A phenylalanine on a β-strand, with hydrophobic neighbours and a rim of charged residues, marks this site on the epsilon chain of Desulfurobacterium ATP synthase. The binder is a 70-residue miniprotein. Every structure and outcome here comes from computation, and no affinity has been measured.

Target: MAVKKGLHTVDLKIASLTGKHFGGKAKEVYVDMDDSMIGVLPAHQPEFYKFNAASVSFINENGEEEKYYVYDGFLEIEQDQVLVAVKDIYKPGEITVDEVKEEIKSMEKEIESLPEEEVDKKRKLEEELEKKKVLLQKLMFS

Starting binder: MLQVKYDENGKLQFVLDAEDLNSEVSDPDDFSSDDFAVEQEGDYIVIMAKEDADFSAVAEAIKAIRAKRR

The two are predicted to dock like this:
Amino acid sequence: MAVKKGLHTVDLKIASLTGKHFGGKAKEVYVDMDDSMIGVLPAHQPEFYKFNAASVSFINENGEEEKYYVYDGFLEIEQDQVLVAVKDIYKPGEITVDEVKEEIKSMEKEIESLPEEEVDKKRKLEEELEKKKVLLQKLMFS
Amino acid sequence: MLQVKYDENGKLQFVLDAEDLNSEVSDPDDFSSDDFAVEQEGDYIVIMAKEDADFSAVAEAIKAIRAKRR
């Protein structure tokens, strides 16, 4: 009963390291992550997921669909709150498929050019590269 | 419940009630690393991601610091 006002909505918050953020009520939230998509309605059970990238779409209080792409973070669902905490966030069009493809090419060349003894740096760049590849996939197909 | 806020310098902070602290954690400050700082501020535990932090490490720290659900 304490969530009577939120019975038909959840509180969506998207927060990023860059300072870009969103806060608002949503009737439905869909988070399409690396290997899974989660649809969140009021009274959803608690969940915590890490992801390399995702698309976040939601139906606002006016019944309109809104969408963000998010990069490197996690999703937490608890008590009608949906928290998406990430390194960075993009509105559609703020970052393009071509821009991400060029970043990937540049990172691949950097990894290839590293001396063999730079094992830890190479591993970290490969992890970052995987995150960019997932972001590309979401921009193209989600 | 995990909360987020920005400090006066615009840095992202994750905030937990100290009551939600994992009982196996004796000193939350021991979780601090090159990727994030952890401090107790009164009734709250604050986790601040450092510049260019490995966000996977931040997520793991949050999971480890919080009380386990059963």

That phenylalanine is target F74. Each step mutates the binder and is compared with the parent sequence, the best design so far, which stays in place unless a replacement is stated.

Step 1. Binder F55, in the helix, lies against target L17, D72, G73, F74, A85, V86 and K87, and I62 touches F74. What follows from F55→K with I62→L?

Prediction: The pair ranks far worse, with no reliable pose. A charge on this largely nonpolar patch is the likelier cause, though neither mutation is isolated.

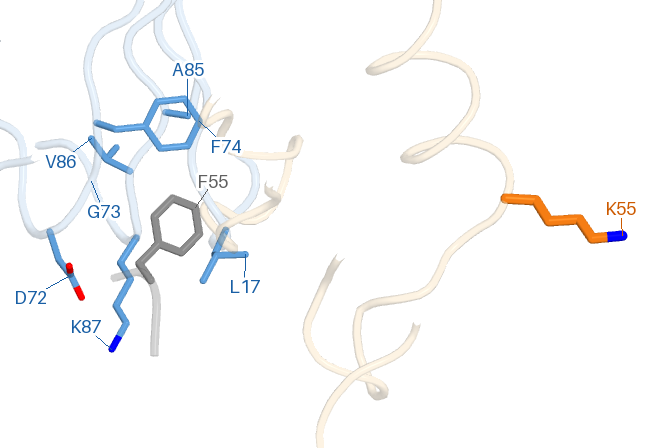
F55→K overlaid on the parent's pose near target L17, F74 and A85, with the old side chain gray, the new orange and target residues blue. These views use one predicted model apiece and draw its polar contacts as dashes; only those that persist from model to model count as bonds in the text.

Step 2. What does F55→P do on that same patch?

Prediction: Predicted binding is essentially unchanged. Proline keeps target L17, D72, G73 and K87 but loses F74, A85 and V86, so a smaller nonpolar residue apparently suffices.

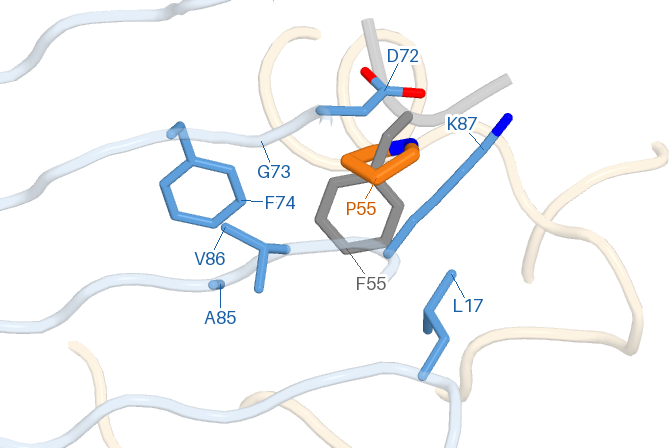
F55→P beside target L17, D72, F74 and K87.

Step 3. Binder I62 rests on target F74. How does I62→V fare?

Prediction: It ranks about level. The shorter valine only grazes F74, suggesting that this contact contributes little.

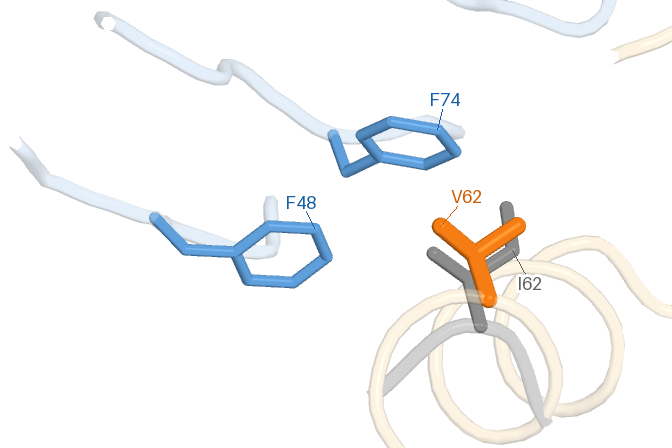
I62→V beside target F48 and F74.

Step 4. On the binder's strands, Y6 hydrogen-bonds to the target S16 backbone and touches G19 and H21, while L12 meets L17. What comes of Y6→R with L12→Y?

Prediction: Predicted binding is sharply reduced, and no dependable pose emerges. Either the new charge or the added bulk could be responsible.

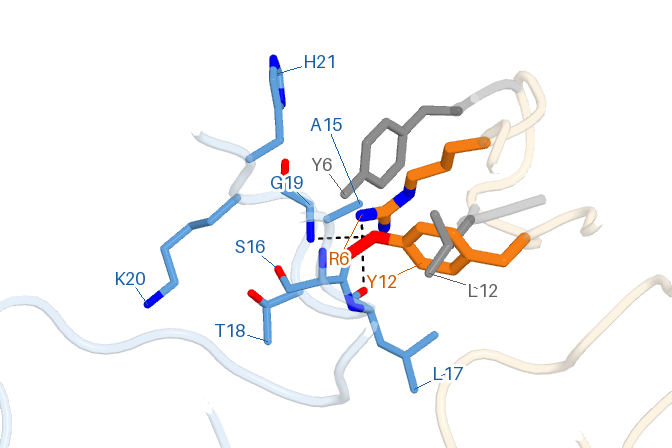
Y6→R and L12→Y near target S16, L17, G19 and H21.

Step 5. Binder F14, on the second strand, contacts target F74 and A85. What is the effect of F14→L?

Prediction: It is predicted to boost binding and joins the parent sequence. Leucine keeps only F74, while binder M1 gains contacts with target E76 and L83 and a backbone hydrogen bond to E78. The smaller side chain may let the N-terminus settle closer, though binder R66 and R69 each lose a salt bridge.

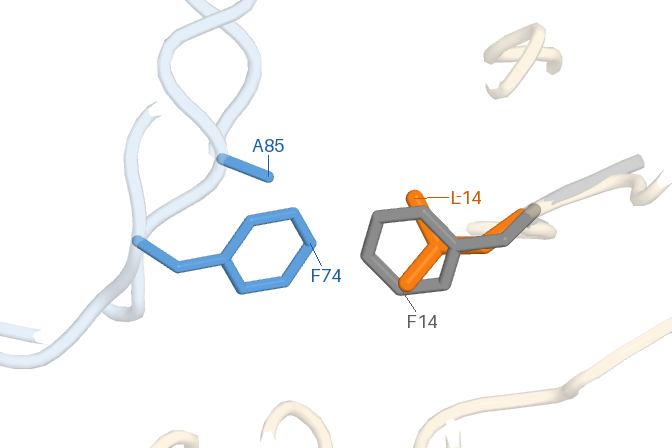
F14→L beside target F74 and A85.

Step 6. Binder V4, on the first strand, sits against target K13, A15 and L83. Does V4→T matter?

Prediction: Predicted binding holds steady. Threonine, similar in shape, keeps A15 and L83 and hydrogen-bonds to K13 without evident benefit.

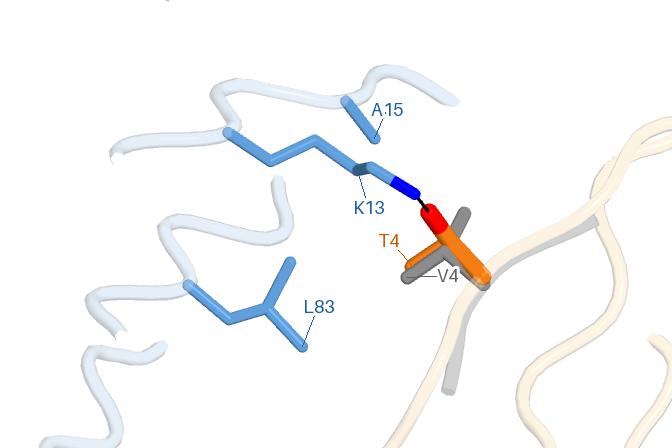
V4→T beside target K13, A15 and L83.

Step 7. Binder F55 covers its patch and now makes a backbone hydrogen bond to target D72, while S56 brushes K50 and D72. What about F55→Y with S56→D?

Prediction: Together they are predicted to diminish binding. Tyrosine keeps the packing but loses the backbone bond. Aspartate forms salt bridges with target K50 and K131, yet sits near the like-charged D72. Repulsion or a poorly accommodated hydroxyl could explain the loss.

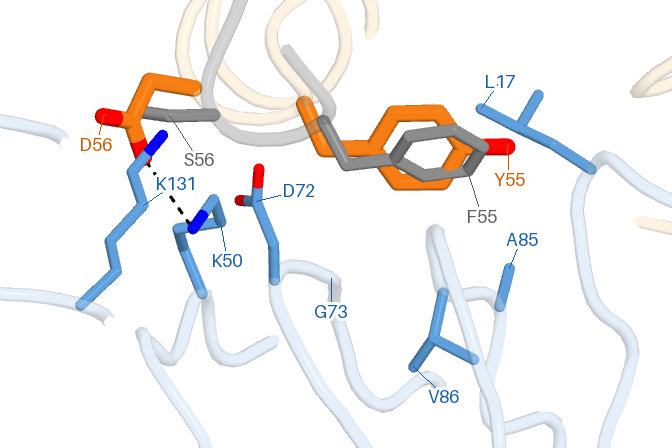
F55→Y and S56→D among target L17, K50, D72 and K131.

Step 8. Binder K63, in the helix, leans on target F48. What does K63→I change?

Prediction: The ranking barely moves. Isoleucine also touches F48, and lysine's carbon chain probably does that job equally well.

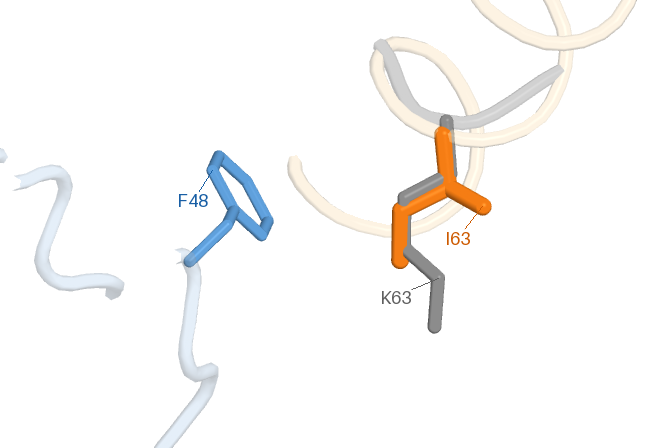
K63→I beside target F48.

Step 9. In the loop before the helix, binder D52 forms a salt bridge with target K87, and A53 lightly touches L17, D72 and K87. How do D52→Q and A53→Y fare?

Prediction: They are predicted to destabilize the complex severely, leaving no trustworthy pose. Losing the charge pair, crowding the loop, or both may be to blame.

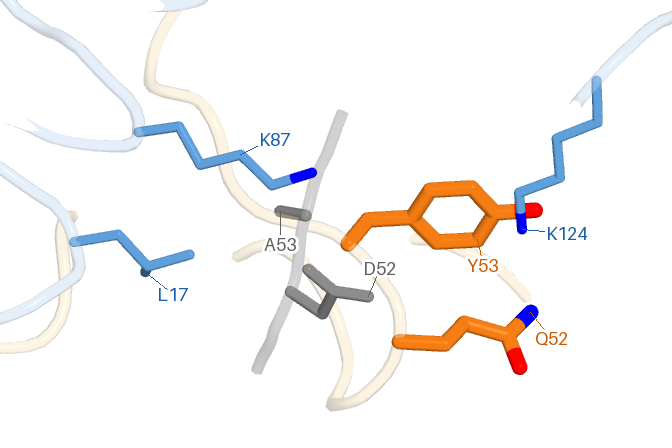
D52→Q and A53→Y overlaid on the parent's pose near target L17 and K87.

Step 10. Binder L2 packs against target F74, E76 and L83, with a backbone hydrogen bond to E76. What happens with L2→Y?

Prediction: It ranks much worse. Tyrosine loses F74 and the backbone bond, and farther away binder D52 and F55 both lose target K87. The ring seems too large, shifting the whole binder.

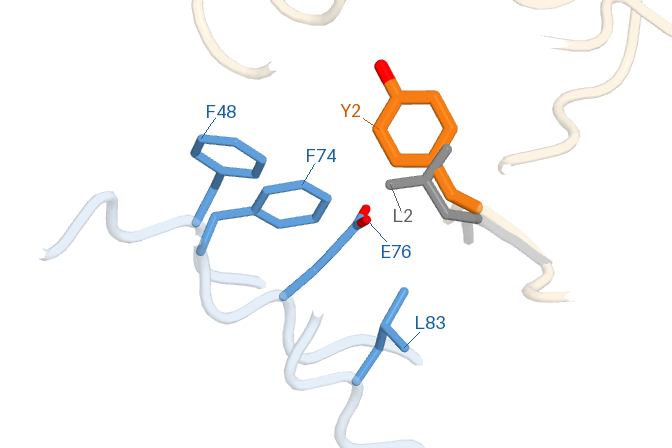
L2→Y beside target F74, E76 and L83.

Step 11. Binder L14 contacts target F74, and loop residue E51 skims L17. What results from L14→S with E51→Y?

Prediction: Predicted binding is greatly reduced, and the pose becomes uncertain. Removing hydrophobic cover from F74 is a plausible cause, but the tyrosine may contribute.

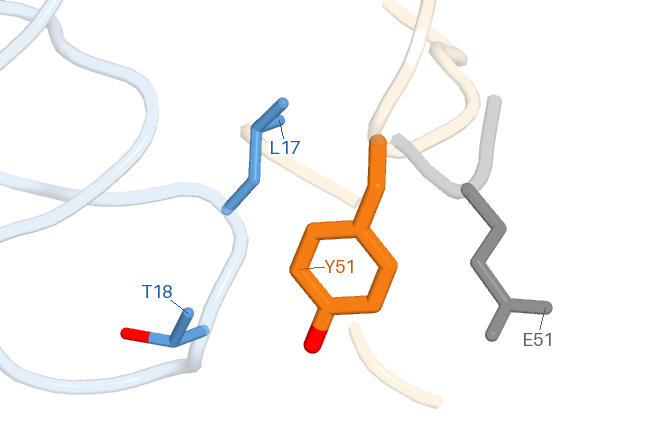
E51→Y near target L17 and T18.

Step 12. Binder Y6 meets target S16 and G19, and F55 occupies the patch around L17 and A85. What do Y6→V and F55→N do?

Prediction: This variant ranks far below the parent sequence, without a credible pose. A polar amide may suit that patch poorly, although Y6 loses its hydroxyl and ring at the same time.

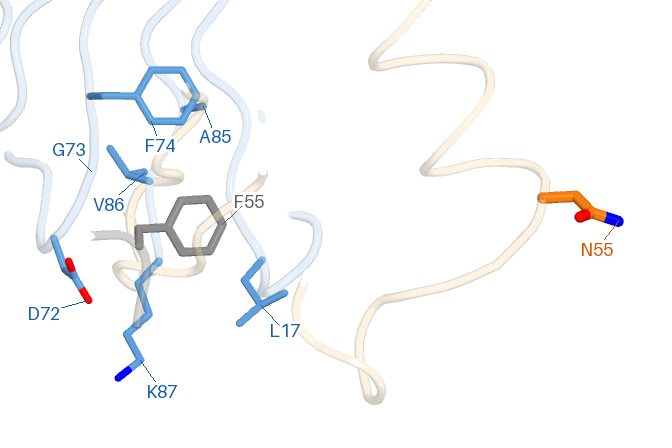
F55→N overlaid on the parent's pose near target L17, F74 and A85.

Step 13. Binder A53 makes only glancing contact with target L17, D72 and K87. How does A53→E compare?

Prediction: It is predicted to diminish binding. The new residue's backbone hydrogen-bonds to K87, but binder D52 loses its salt bridge there. Another acid in this already acidic loop may disturb its arrangement.

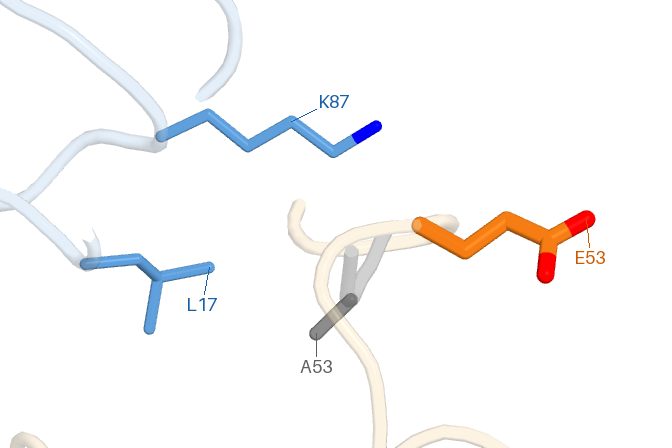
A53→E beside target L17 and K87.

Step 14. Binder L14 lies on target F74. What is the result of L14→K?

Prediction: The mutation is predicted to destabilize the complex greatly, and no reliable pose is found. Burying a charge against F74 is probably costly, which fits the better showing of leucine and phenylalanine here.

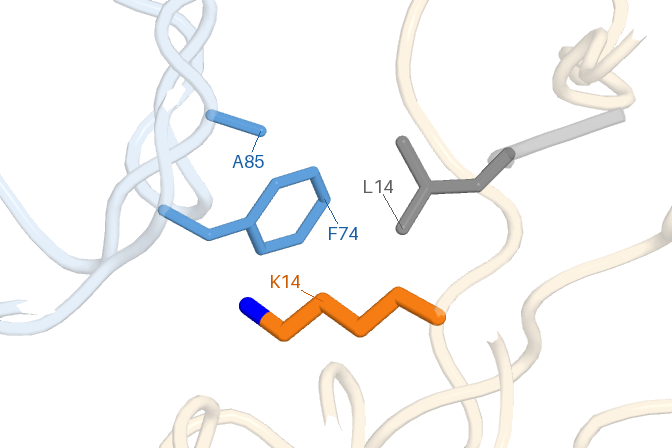
L14→K overlaid on the parent's pose near target F74 and A85.

Step 15. Binder V4 touches target K13, A15 and L83, and F55 spans the patch from L17 to K87. What comes of V4→P with F55→M?

Prediction: Predicted binding is improved, and both mutations enter the parent sequence. Proline keeps valine's contacts, while binder Q3 gains hydrogen bonds to target K13 and Q81. Methionine gives up G73 and F74 but retains the rest, including the backbone bond to D72. Its flexible nonpolar chain may fit more easily, but this step cannot divide the credit.

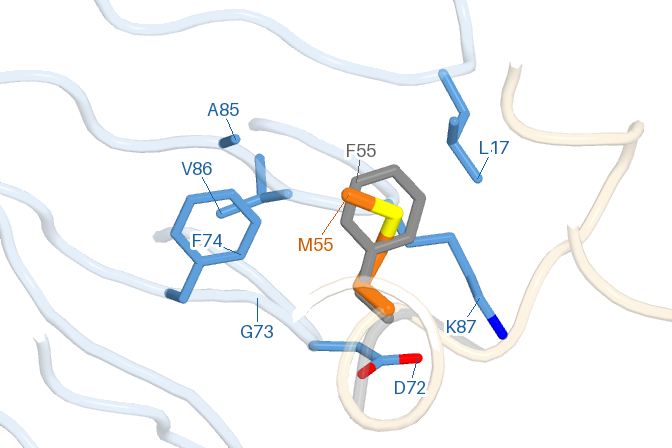
F55→M beside target L17, D72, A85 and K87.

Step 16. Binder P4 rests on target K13, A15 and L83. What does the reversal P4→V do?

Prediction: It ranks about the same. Valine makes the same contacts, although binder Q3 loses its hydrogen bonds. This points to methionine as the main source of the previous gain.

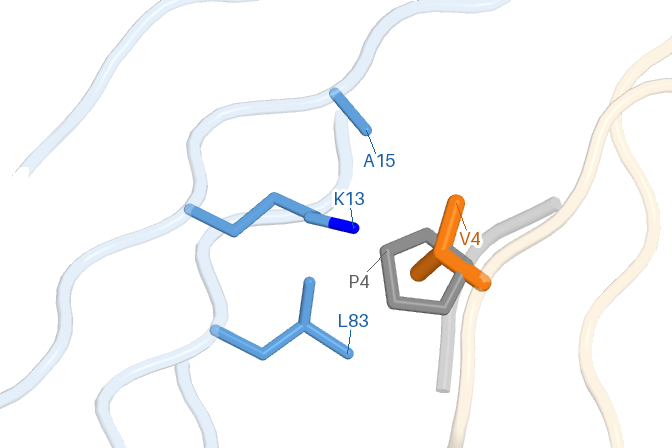
P4→V beside target K13, A15 and L83.

Step 17. Binder S56 hydrogen-bonds to target K50, and K68, in the tail, has no lasting target contact. How do S56→G and K68→Y fare?

Prediction: The pair is predicted to stabilize the complex and is carried into the parent sequence. Glycine trades the K50 bond for a backbone bond to target D72, while tyrosine makes no steady contact. Glycine may allow a closer approach, but neither mutation is tested alone.

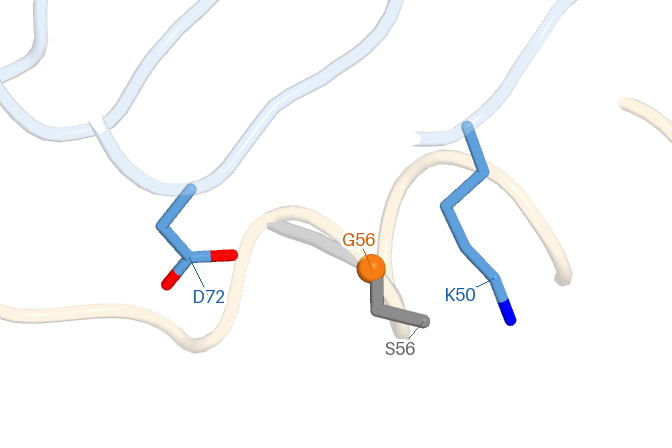
S56→G beside target K50 and D72.

Step 18. Binder Q3 hydrogen-bonds to target K13 and Q81, while K11 has no persistent partner. What follows from Q3→N with K11→N?

Prediction: Predicted binding is about unchanged. The shorter N3 reaches only K13, and N11 stays out of contact, so the Q81 bond appears dispensable.

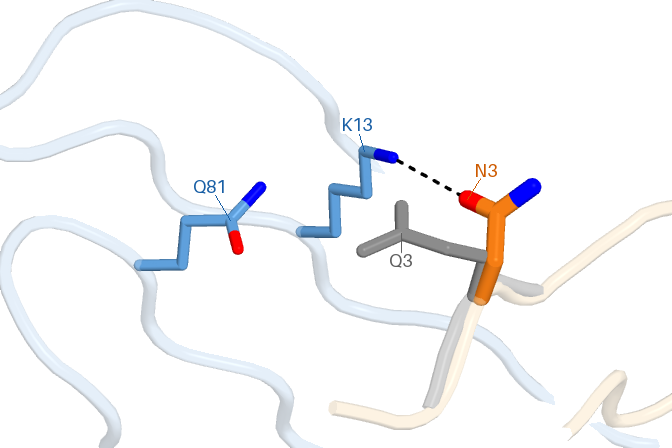
Q3→N beside target K13 and Q81.

Step 19. Binder Y6 hydrogen-bonds to the target S16 backbone and lies against G19 and H21. What does Y6→V do alone?

Prediction: It ranks level with the parent sequence. Valine makes no steady contact, but binder L12 picks up target A15 and S16, perhaps compensating. This casts suspicion on F55→N in step 12, although the parent sequence has since changed.

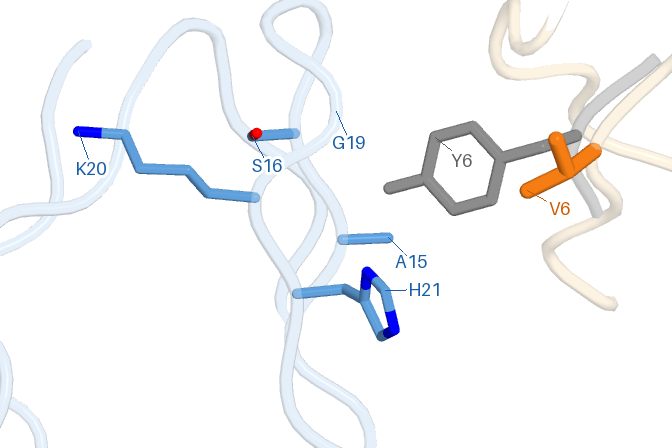
Y6→V near target S16, G19 and H21.

The best design is that of step 17, carrying V4→P, F14→L, F55→M, S56→G and K68→Y. It ranks far better than the starting binder, and its interface is predicted with confidence.

Final binder: MLQPKYDENGKLQLVLDAEDLNSEVSDPDDFSSDDFAVEQEGDYIVIMAKEDADMGAVAEAIKAIRAYRR

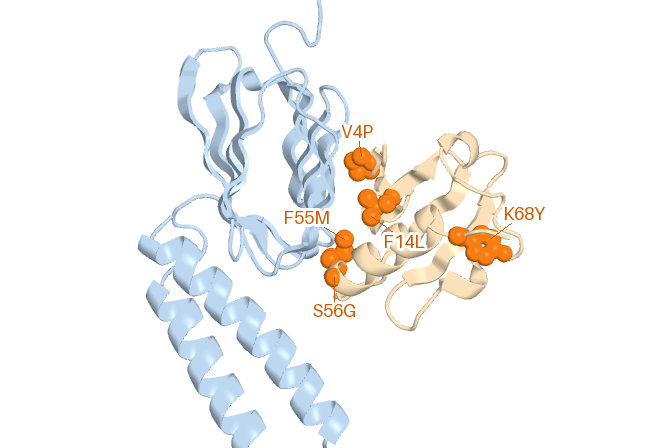
The final complex, with the target pale blue, the binder pale orange and side chains that differ from the start as orange spheres.

For this target, the predictions favor nonpolar side chains of moderate size at the centre: leucine at binder positions 2 and 14 against target F74, and methionine at 55 against L17, A85 and V86. Around them, the best model has backbone hydrogen bonds to target D72, E76, E78 and K87, and salt bridges from binder D52, D54, E60 and R66 to target K87, K131, K50 and E76, respectively. Small residues seem to suit binder positions 53 and 56, while 3, 4, 6, 62 and 63 each tolerate some substitution. The predictions argue against tyrosine at 2, lysine at 14 and glutamate at 53 and, less certainly because those mutations come in pairs, against serine at 14 and lysine or asparagine at 55.